User: What surface does the nanobody cover on this target, a DUF2007 domain-containing protein from Flavobacteriales?

The target sequence is: MSELVILLQSSYLYEIEIAKSKLASRDIPSYVKNEFVNNVAVFPMSQNYVLVVSENDLEEAKKILEEDDSVDESEML

The starting nanobody is: QVQLVESGGGLVQPGRSLRLSCAASGYSFAFINHAWYRQAPGKQRELVASIDKKGTTNYADSVKGRFTISRDNGKNTVYLQMNSLKPEDTAVYYCNVFGTDYWGQGTQVTVSS

Co-folded model of the target and the binder:
Amino acid sequence: MSELVILLQSSYLYEIEIAKSKLASRDIPSYVKNEFVNNVAVFPMSQNYVLVVSENDLEEAKKILEEDDSVDESEML
Amino acid sequence: QVQLVESGGGLVQPGRSLRLSCAASGYSFAFINHAWYRQAPGKQRELVASIDKKGTTNYADSVKGRFTISRDNGKNTVYLQMNSLKPEDTAVYYCNVFGTDYWGQGTQVTVSS
């Protein structure tokens, strides 16, 4: 059984939803976790969305997300 | 498997500097936000500094101007440069994936004259 590993973290749900949709279009399952800062006396009130994938899919998932970030800068020049 | 391994702690005199490193593996380092926390004996763990995936930093007031968090995505490593150290900086320093329960084992920093 493969473990789930962290792929992407964002304060914005829309960024997570876009990434999840890209992965789904390439048949890579992904799962969203809402995270709070753990068990300190004062809980921070920040949004913290974490997208996880199977460790077996991690490298392919990383490549899919990097396609937009790196290619856009290249193509403009 | 997520792993965070801190190093660079030690015993130093007040006014000196240390550089902590956090070597990360098992996750997508470049797309993740990272933080340094510290905990002194008998006290609550407190946020020291954070750095988001875009490189934006934030600091606790008690360390602002003295500590600098940075990241090297090519080495999957987060750094904490600690200058002008004071005895009250004495603590175990933990690397953390910000907002999650993924923590390193910690590295001891002791500042004593």

Reply: The site is a strand near the target's N-terminus, with neighbouring parts of helices and loops. All the structures and binding changes here are computational predictions, not observations. Residues are numbered straight along each chain, without an antibody numbering scheme. Each mutant is compared with the incumbent, the best design so far.

User: What does F98N do in the nanobody's CDR3?

Reply: The starting design has no reliable placement on the target, so F98 has no assignable partners. With asparagine, the modelled interface deteriorates. The mutant's position is uncertain too, leaving no contacts to explain the result.

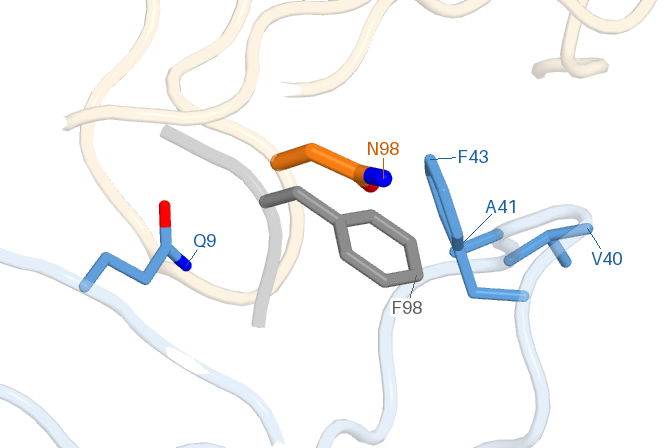
F98N is shown with target Q9, V40, A41 and F43, with the old side chain gray, the new one orange and target residues blue. The close-ups each come from a single predicted structure, whose polar contacts are dashed; the text follows the consensus of the predictions, so the two can differ.

User: And its neighbour, G99P?

Reply: G99 also lacks defined contacts. The modelled interface deteriorates, and the nanobody remains unsettled. Proline restricts the backbone and removes an amide hydrogen, either of which might hinder this loop.

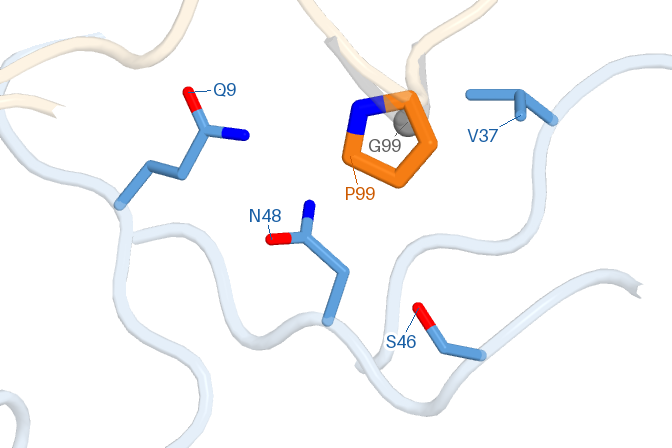
G99P is shown with target Q9, V37, S46 and N48.

User: What about K53L in CDR2?

Reply: What K53 touches cannot be said at this stage. Leucine makes the modelled interface deteriorate, again without a trustworthy arrangement. Losing a positive charge could matter against such an acidic target.

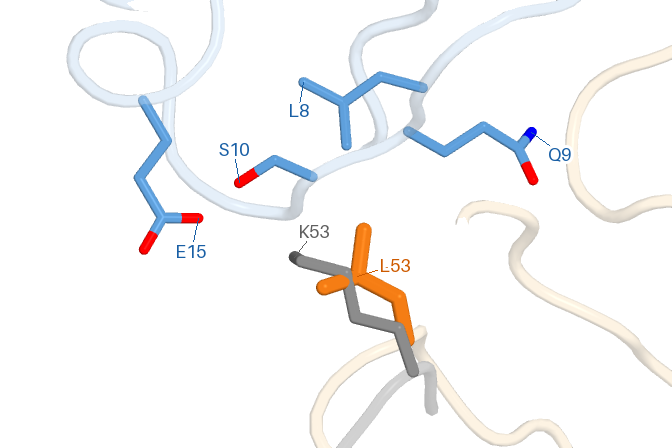
K53L appears beside target L8, Q9, S10 and E15.

User: How does F31I fare in CDR1?

Reply: F31 has no dependable contacts to start from. The result is a deterioration of the modelled interface. Both side chains are hydrophobic, so shape may be responsible, but the complex is too uncertain to tell.

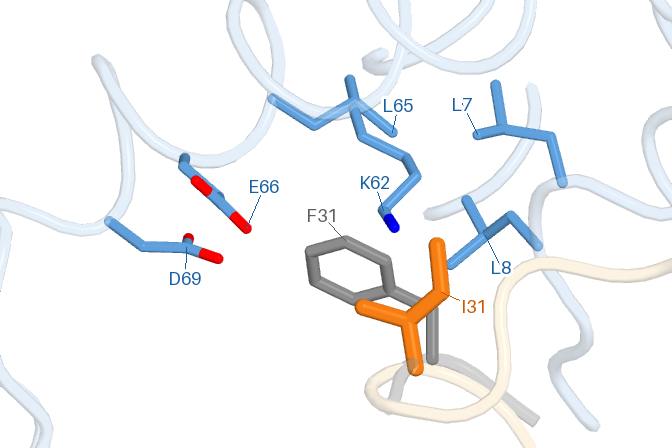
F31I is drawn with target L7, L8, K62, L65, E66 and D69.

User: What happens with F98L?

Reply: The partners of F98 are still unknown. The modelled interface is essentially unchanged, and leucine brings no definite docking position. The starting design remains the incumbent.

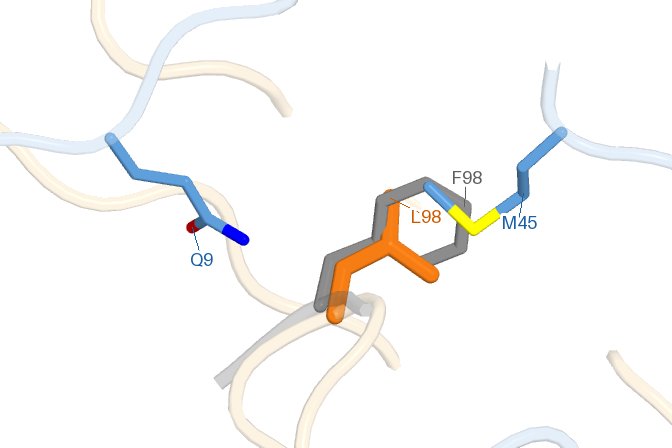
F98L is shown with target Q9 and M45.

User: And A30K in CDR1?

Reply: A30 has no established contact with the target. Here the modelled interface improves, and this mutant becomes the incumbent. The nanobody now takes a defined position, with K30 just brushing target E66 and D69. A long, positive side chain plausibly suits that acidic stretch of helix, though the contact is light.

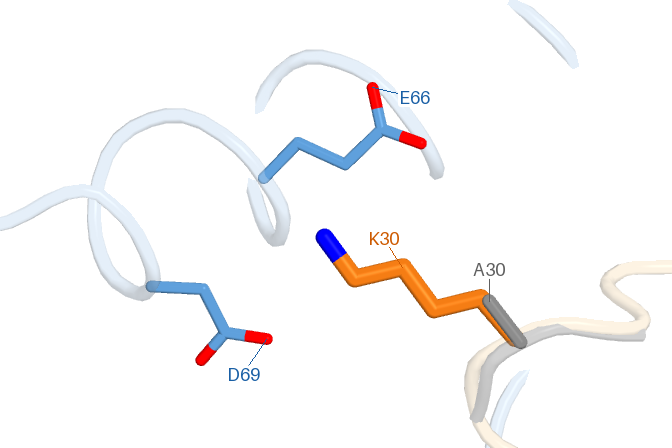
A30K is drawn with target E66 and D69.

User: With K30 in place, what does F31I do?

Reply: F31 now rests against target L8, L65 and E66, and its backbone hydrogen-bonds to the backbone of target Q9. The modelled interface deteriorates sharply. The mutant loses its defined placement altogether. Isoleucine branches right next to the backbone and may crowd the pairing with Q9.

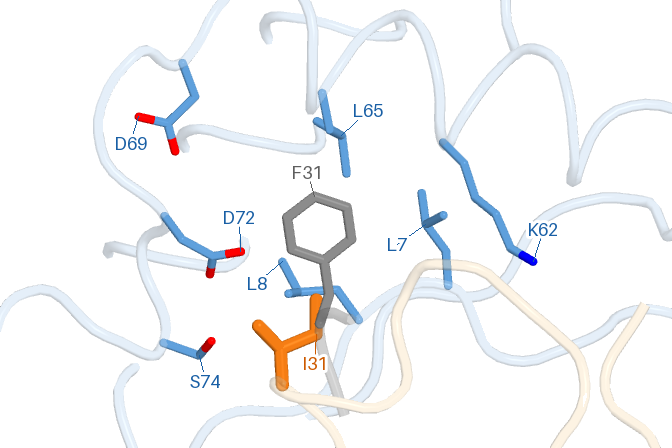
F31I appears with target L7, L8, K62, L65, D69, D72 and S74.

User: What about S28K, in the same loop?

Reply: S28 pairs backbone to backbone with target I6, hydrogen-bonds to the backbone of target L7, and sits against L7 and K62. A large deterioration of the modelled interface follows, and no reliable complex remains. Lysine probably cannot fit where the small serine does, and it would bring a positive charge close to target K62.

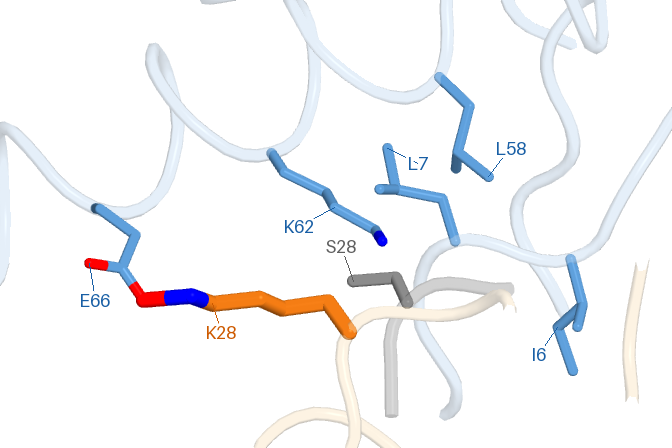
S28K is shown with target I6, L7, L58, K62 and E66.

User: How does G99N compare?

Reply: G99 only grazes target N48. The modelled interface stays about the same. N99 lies against N48 and hydrogen-bonds to it through its own backbone, but these additions apparently count for little, and the replacement is not kept.

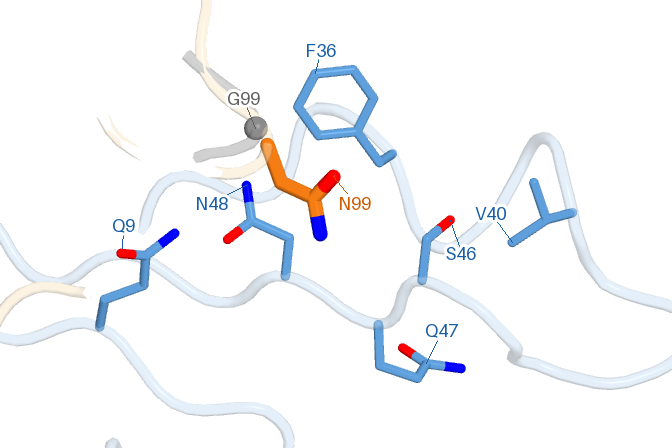
G99N is drawn with target Q9, F36, V40, S46, Q47 and N48.

User: And I32T in CDR1?

Reply: I32 lies against I6, L8 and Q9 on the target strand. The modelled interface improves greatly, making A30K+I32T the incumbent. T32 keeps the contacts with I6 and Q9 but leaves L8, while the nanobody's F98 gains contact with target V37. Threonine is smaller and more polar, which may let the loop settle more comfortably along the strand. The contacts alone do not explain so large a gain.

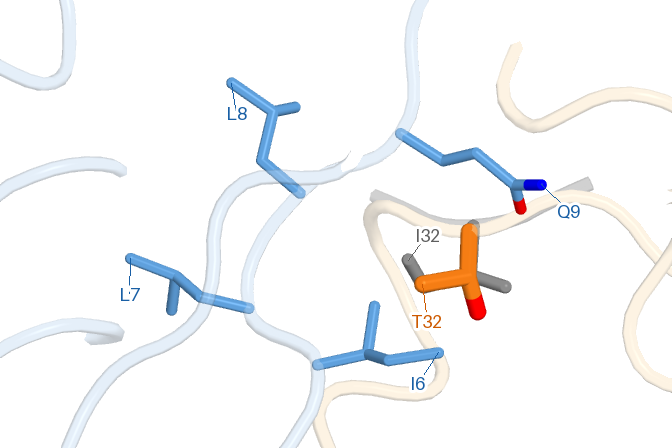
I32T appears with target I6, L7, L8 and Q9.

User: What if the side chain at 31 is removed, with F31G?

Reply: F31 still contacts target L8, L65 and E66 and pairs with the backbone of Q9. There is little change in the modelled interface, so F31 stays. G31 loses the side-chain contacts but retains the backbone bond. The nanobody's Y102 gains a hydrogen bond to the backbone of target I6, while a salt bridge that K30 had formed with target D69 disappears, as does F98's contact with V37. Since glycine is tolerated and isoleucine is not, preserving the backbone pairing seems to matter more than hydrophobic bulk, although they were tried in different backgrounds.

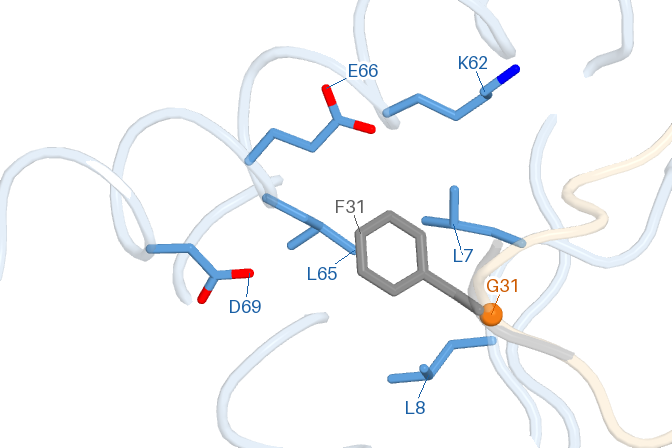
F31G is shown with target L7, L8, K62, L65, E66 and D69.

User: What does K53H do?

Reply: K53 leans on target L8, hydrogen-bonds to the backbone of Q9 and forms a salt bridge with E15. With histidine, the modelled interface deteriorates severely. H53 keeps the L8 and Q9 interactions but offers E15 only a hydrogen bond. Elsewhere, the nanobody's T100 meets target F36 and F98 leaves target V37. Histidine is shorter and mostly neutral, so the lost charge pairing is the likely cause, which also fits the earlier leucine result.

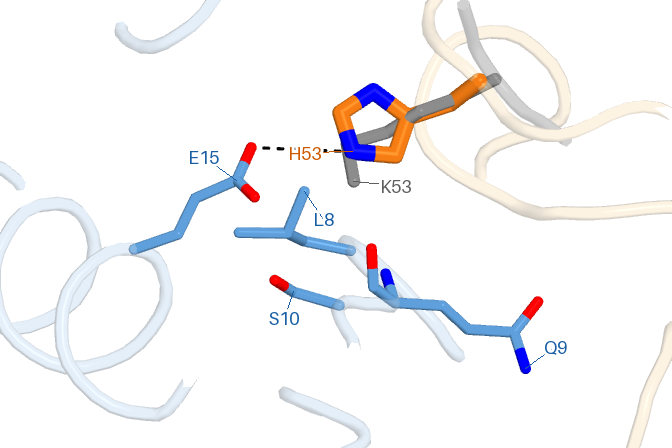
K53H is drawn with target L8, Q9, S10 and E15.

User: And F98A?

Reply: F98 touches target V37 and hydrogen-bonds to target Q9 through its backbone. The modelled interface holds roughly steady, and the incumbent stands. A98 keeps the backbone bond and gives up V37, suggesting that the ring contributes little overall.

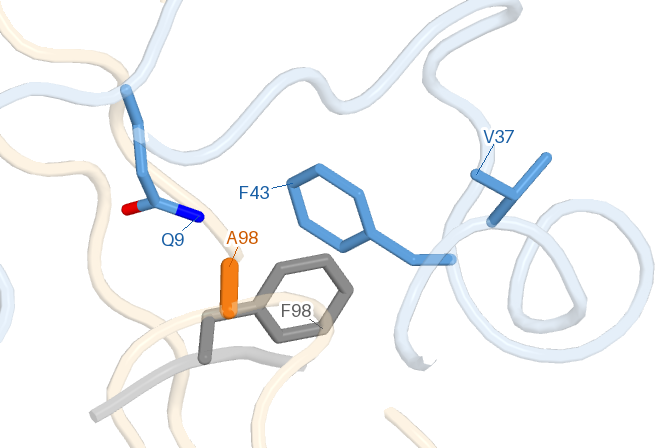
F98A appears with target Q9, V37 and F43.

User: What about Y27T in CDR1?

Reply: Y27 makes only glancing contact with target I6 and L58. The modelled interface deteriorates by a wide margin. T27 lightly touches target L58 and K62, a shift too small to explain the loss. The tyrosine may support the shape of CDR1, including the neighbouring S28.

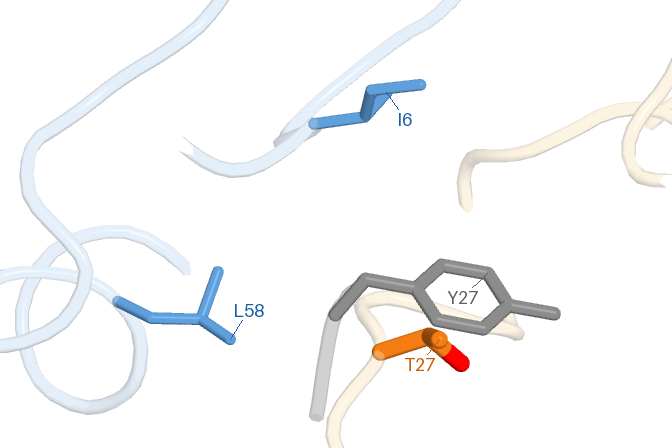
Y27T is shown with target I6 and L58.

User: How does F98N fare on the A30K+I32T background?

Reply: F98 again starts with its V37 contact and its backbone bond to Q9 on the target. This time the modelled interface improves, and N98 joins the incumbent. It retains the Q9 bond and loses V37, while the nanobody's Y102 gains a hydrogen bond to the backbone of target I6. CDR3 may sit better as a result, but F31G produced that same bond without a net gain, so the cause is uncertain. The opposite outcome in the starting design shows how much a replacement can depend on its background.

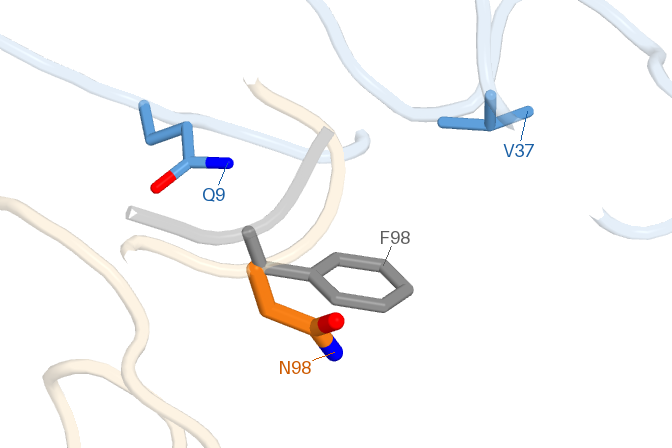
F98N is drawn with target Q9 and V37.

User: What does G99Y do?

Reply: G99 now hydrogen-bonds through its backbone to target N48. Tyrosine leaves the modelled interface much as it was and is not adopted. Y99 preserves the bond and adds contact with target V37 and N48, so there seems to be room for a ring but little reward.

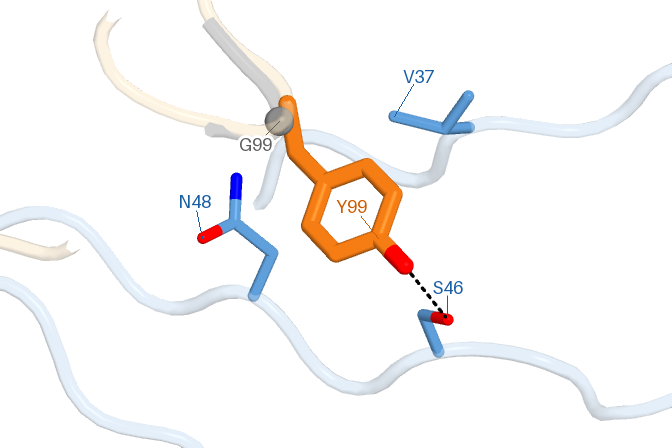
G99Y appears with target V37, S46 and N48.

User: And G99N on this incumbent?

Reply: The starting point is that same backbone bond from G99 to target N48. No appreciable change in the modelled interface results, and glycine stays. N99 keeps the bond and rests against N48. Asparagine and tyrosine both retain the amide hydrogen that proline lacks, which may be why they are tolerated.

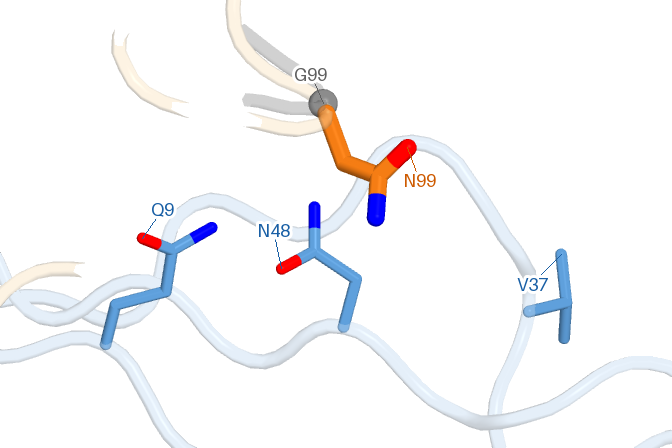
G99N is shown with target Q9, V37 and N48.

User: What about N98L?

Reply: N98 engages the target through its backbone hydrogen bond to Q9. The modelled interface is about level with the incumbent's, so N98 remains. L98 makes the same bond, which argues against a strict need for a polar side chain here.

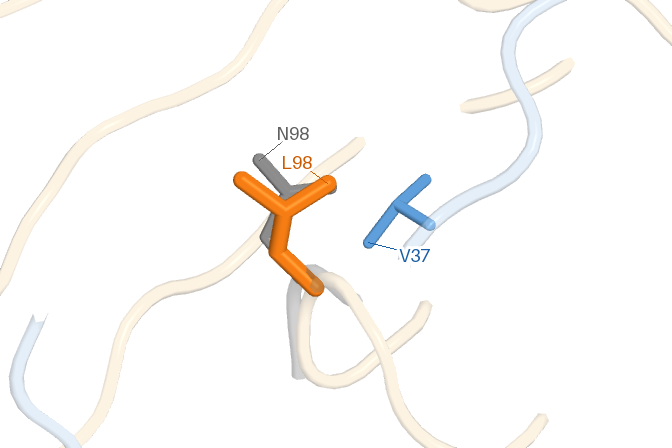
N98L is drawn with target V37.

User: Which design comes out best?

Reply: It is A30K+I32T+F98N. Its modelled interface improves greatly on the starting design's, and the complex is now predicted with confidence.

Its sequence is: QVQLVESGGGLVQPGRSLRLSCAASGYSFKFTNHAWYRQAPGKQRELVASIDKKGTTNYADSVKGRFTISRDNGKNTVYLQMNSLKPEDTAVYYCNVNGTDYWGQGTQVTVSS

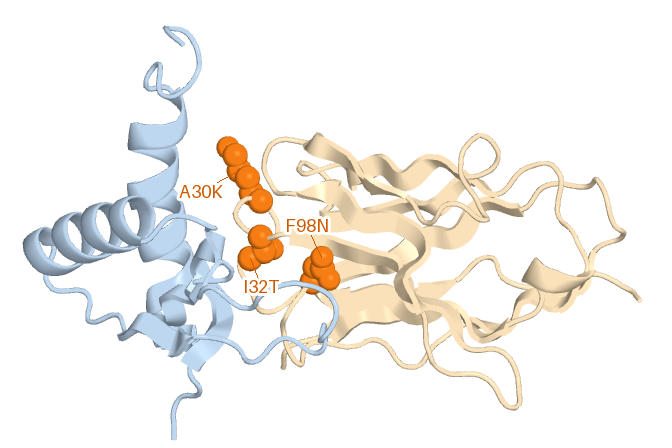
The whole final complex is shown with the target pale blue, the nanobody pale orange and the side chains that differ from the start as orange spheres.

User: So what does this target want from a binder?

Reply: The predictions favor a binder that follows the target strand from I6 to Q9 and satisfies its backbone. The nanobody's S28 and F31 pair with it directly, K53 and Y102 add hydrogen bonds to its backbone, and the backbones of N33 and N98 bond to Q9. T32 lies against target Q9, and T100 and Y102 against target I6.

In CDR1, the favored side chains are tyrosine at 27, a small serine at 28 and threonine over isoleucine at 32. Position 31 accepts phenylalanine or glycine. Lysines suit nanobody positions 53 and 30, facing target E15 and D69, although the D69 salt bridge can be lost without a net predicted cost. CDR3 is more permissive: asparagine is favored at 98 once CDR1 is settled, with leucine comparable, and 99 accepts glycine, asparagine or tyrosine while its backbone bonds to target N48. The nanobody's D101 sits near the like-charged target E35, a possible weakness that no mutant tests.

The predictions argue against threonine at nanobody position 27, lysine at 28, isoleucine at 31, leucine or histidine at 53, and proline at 99.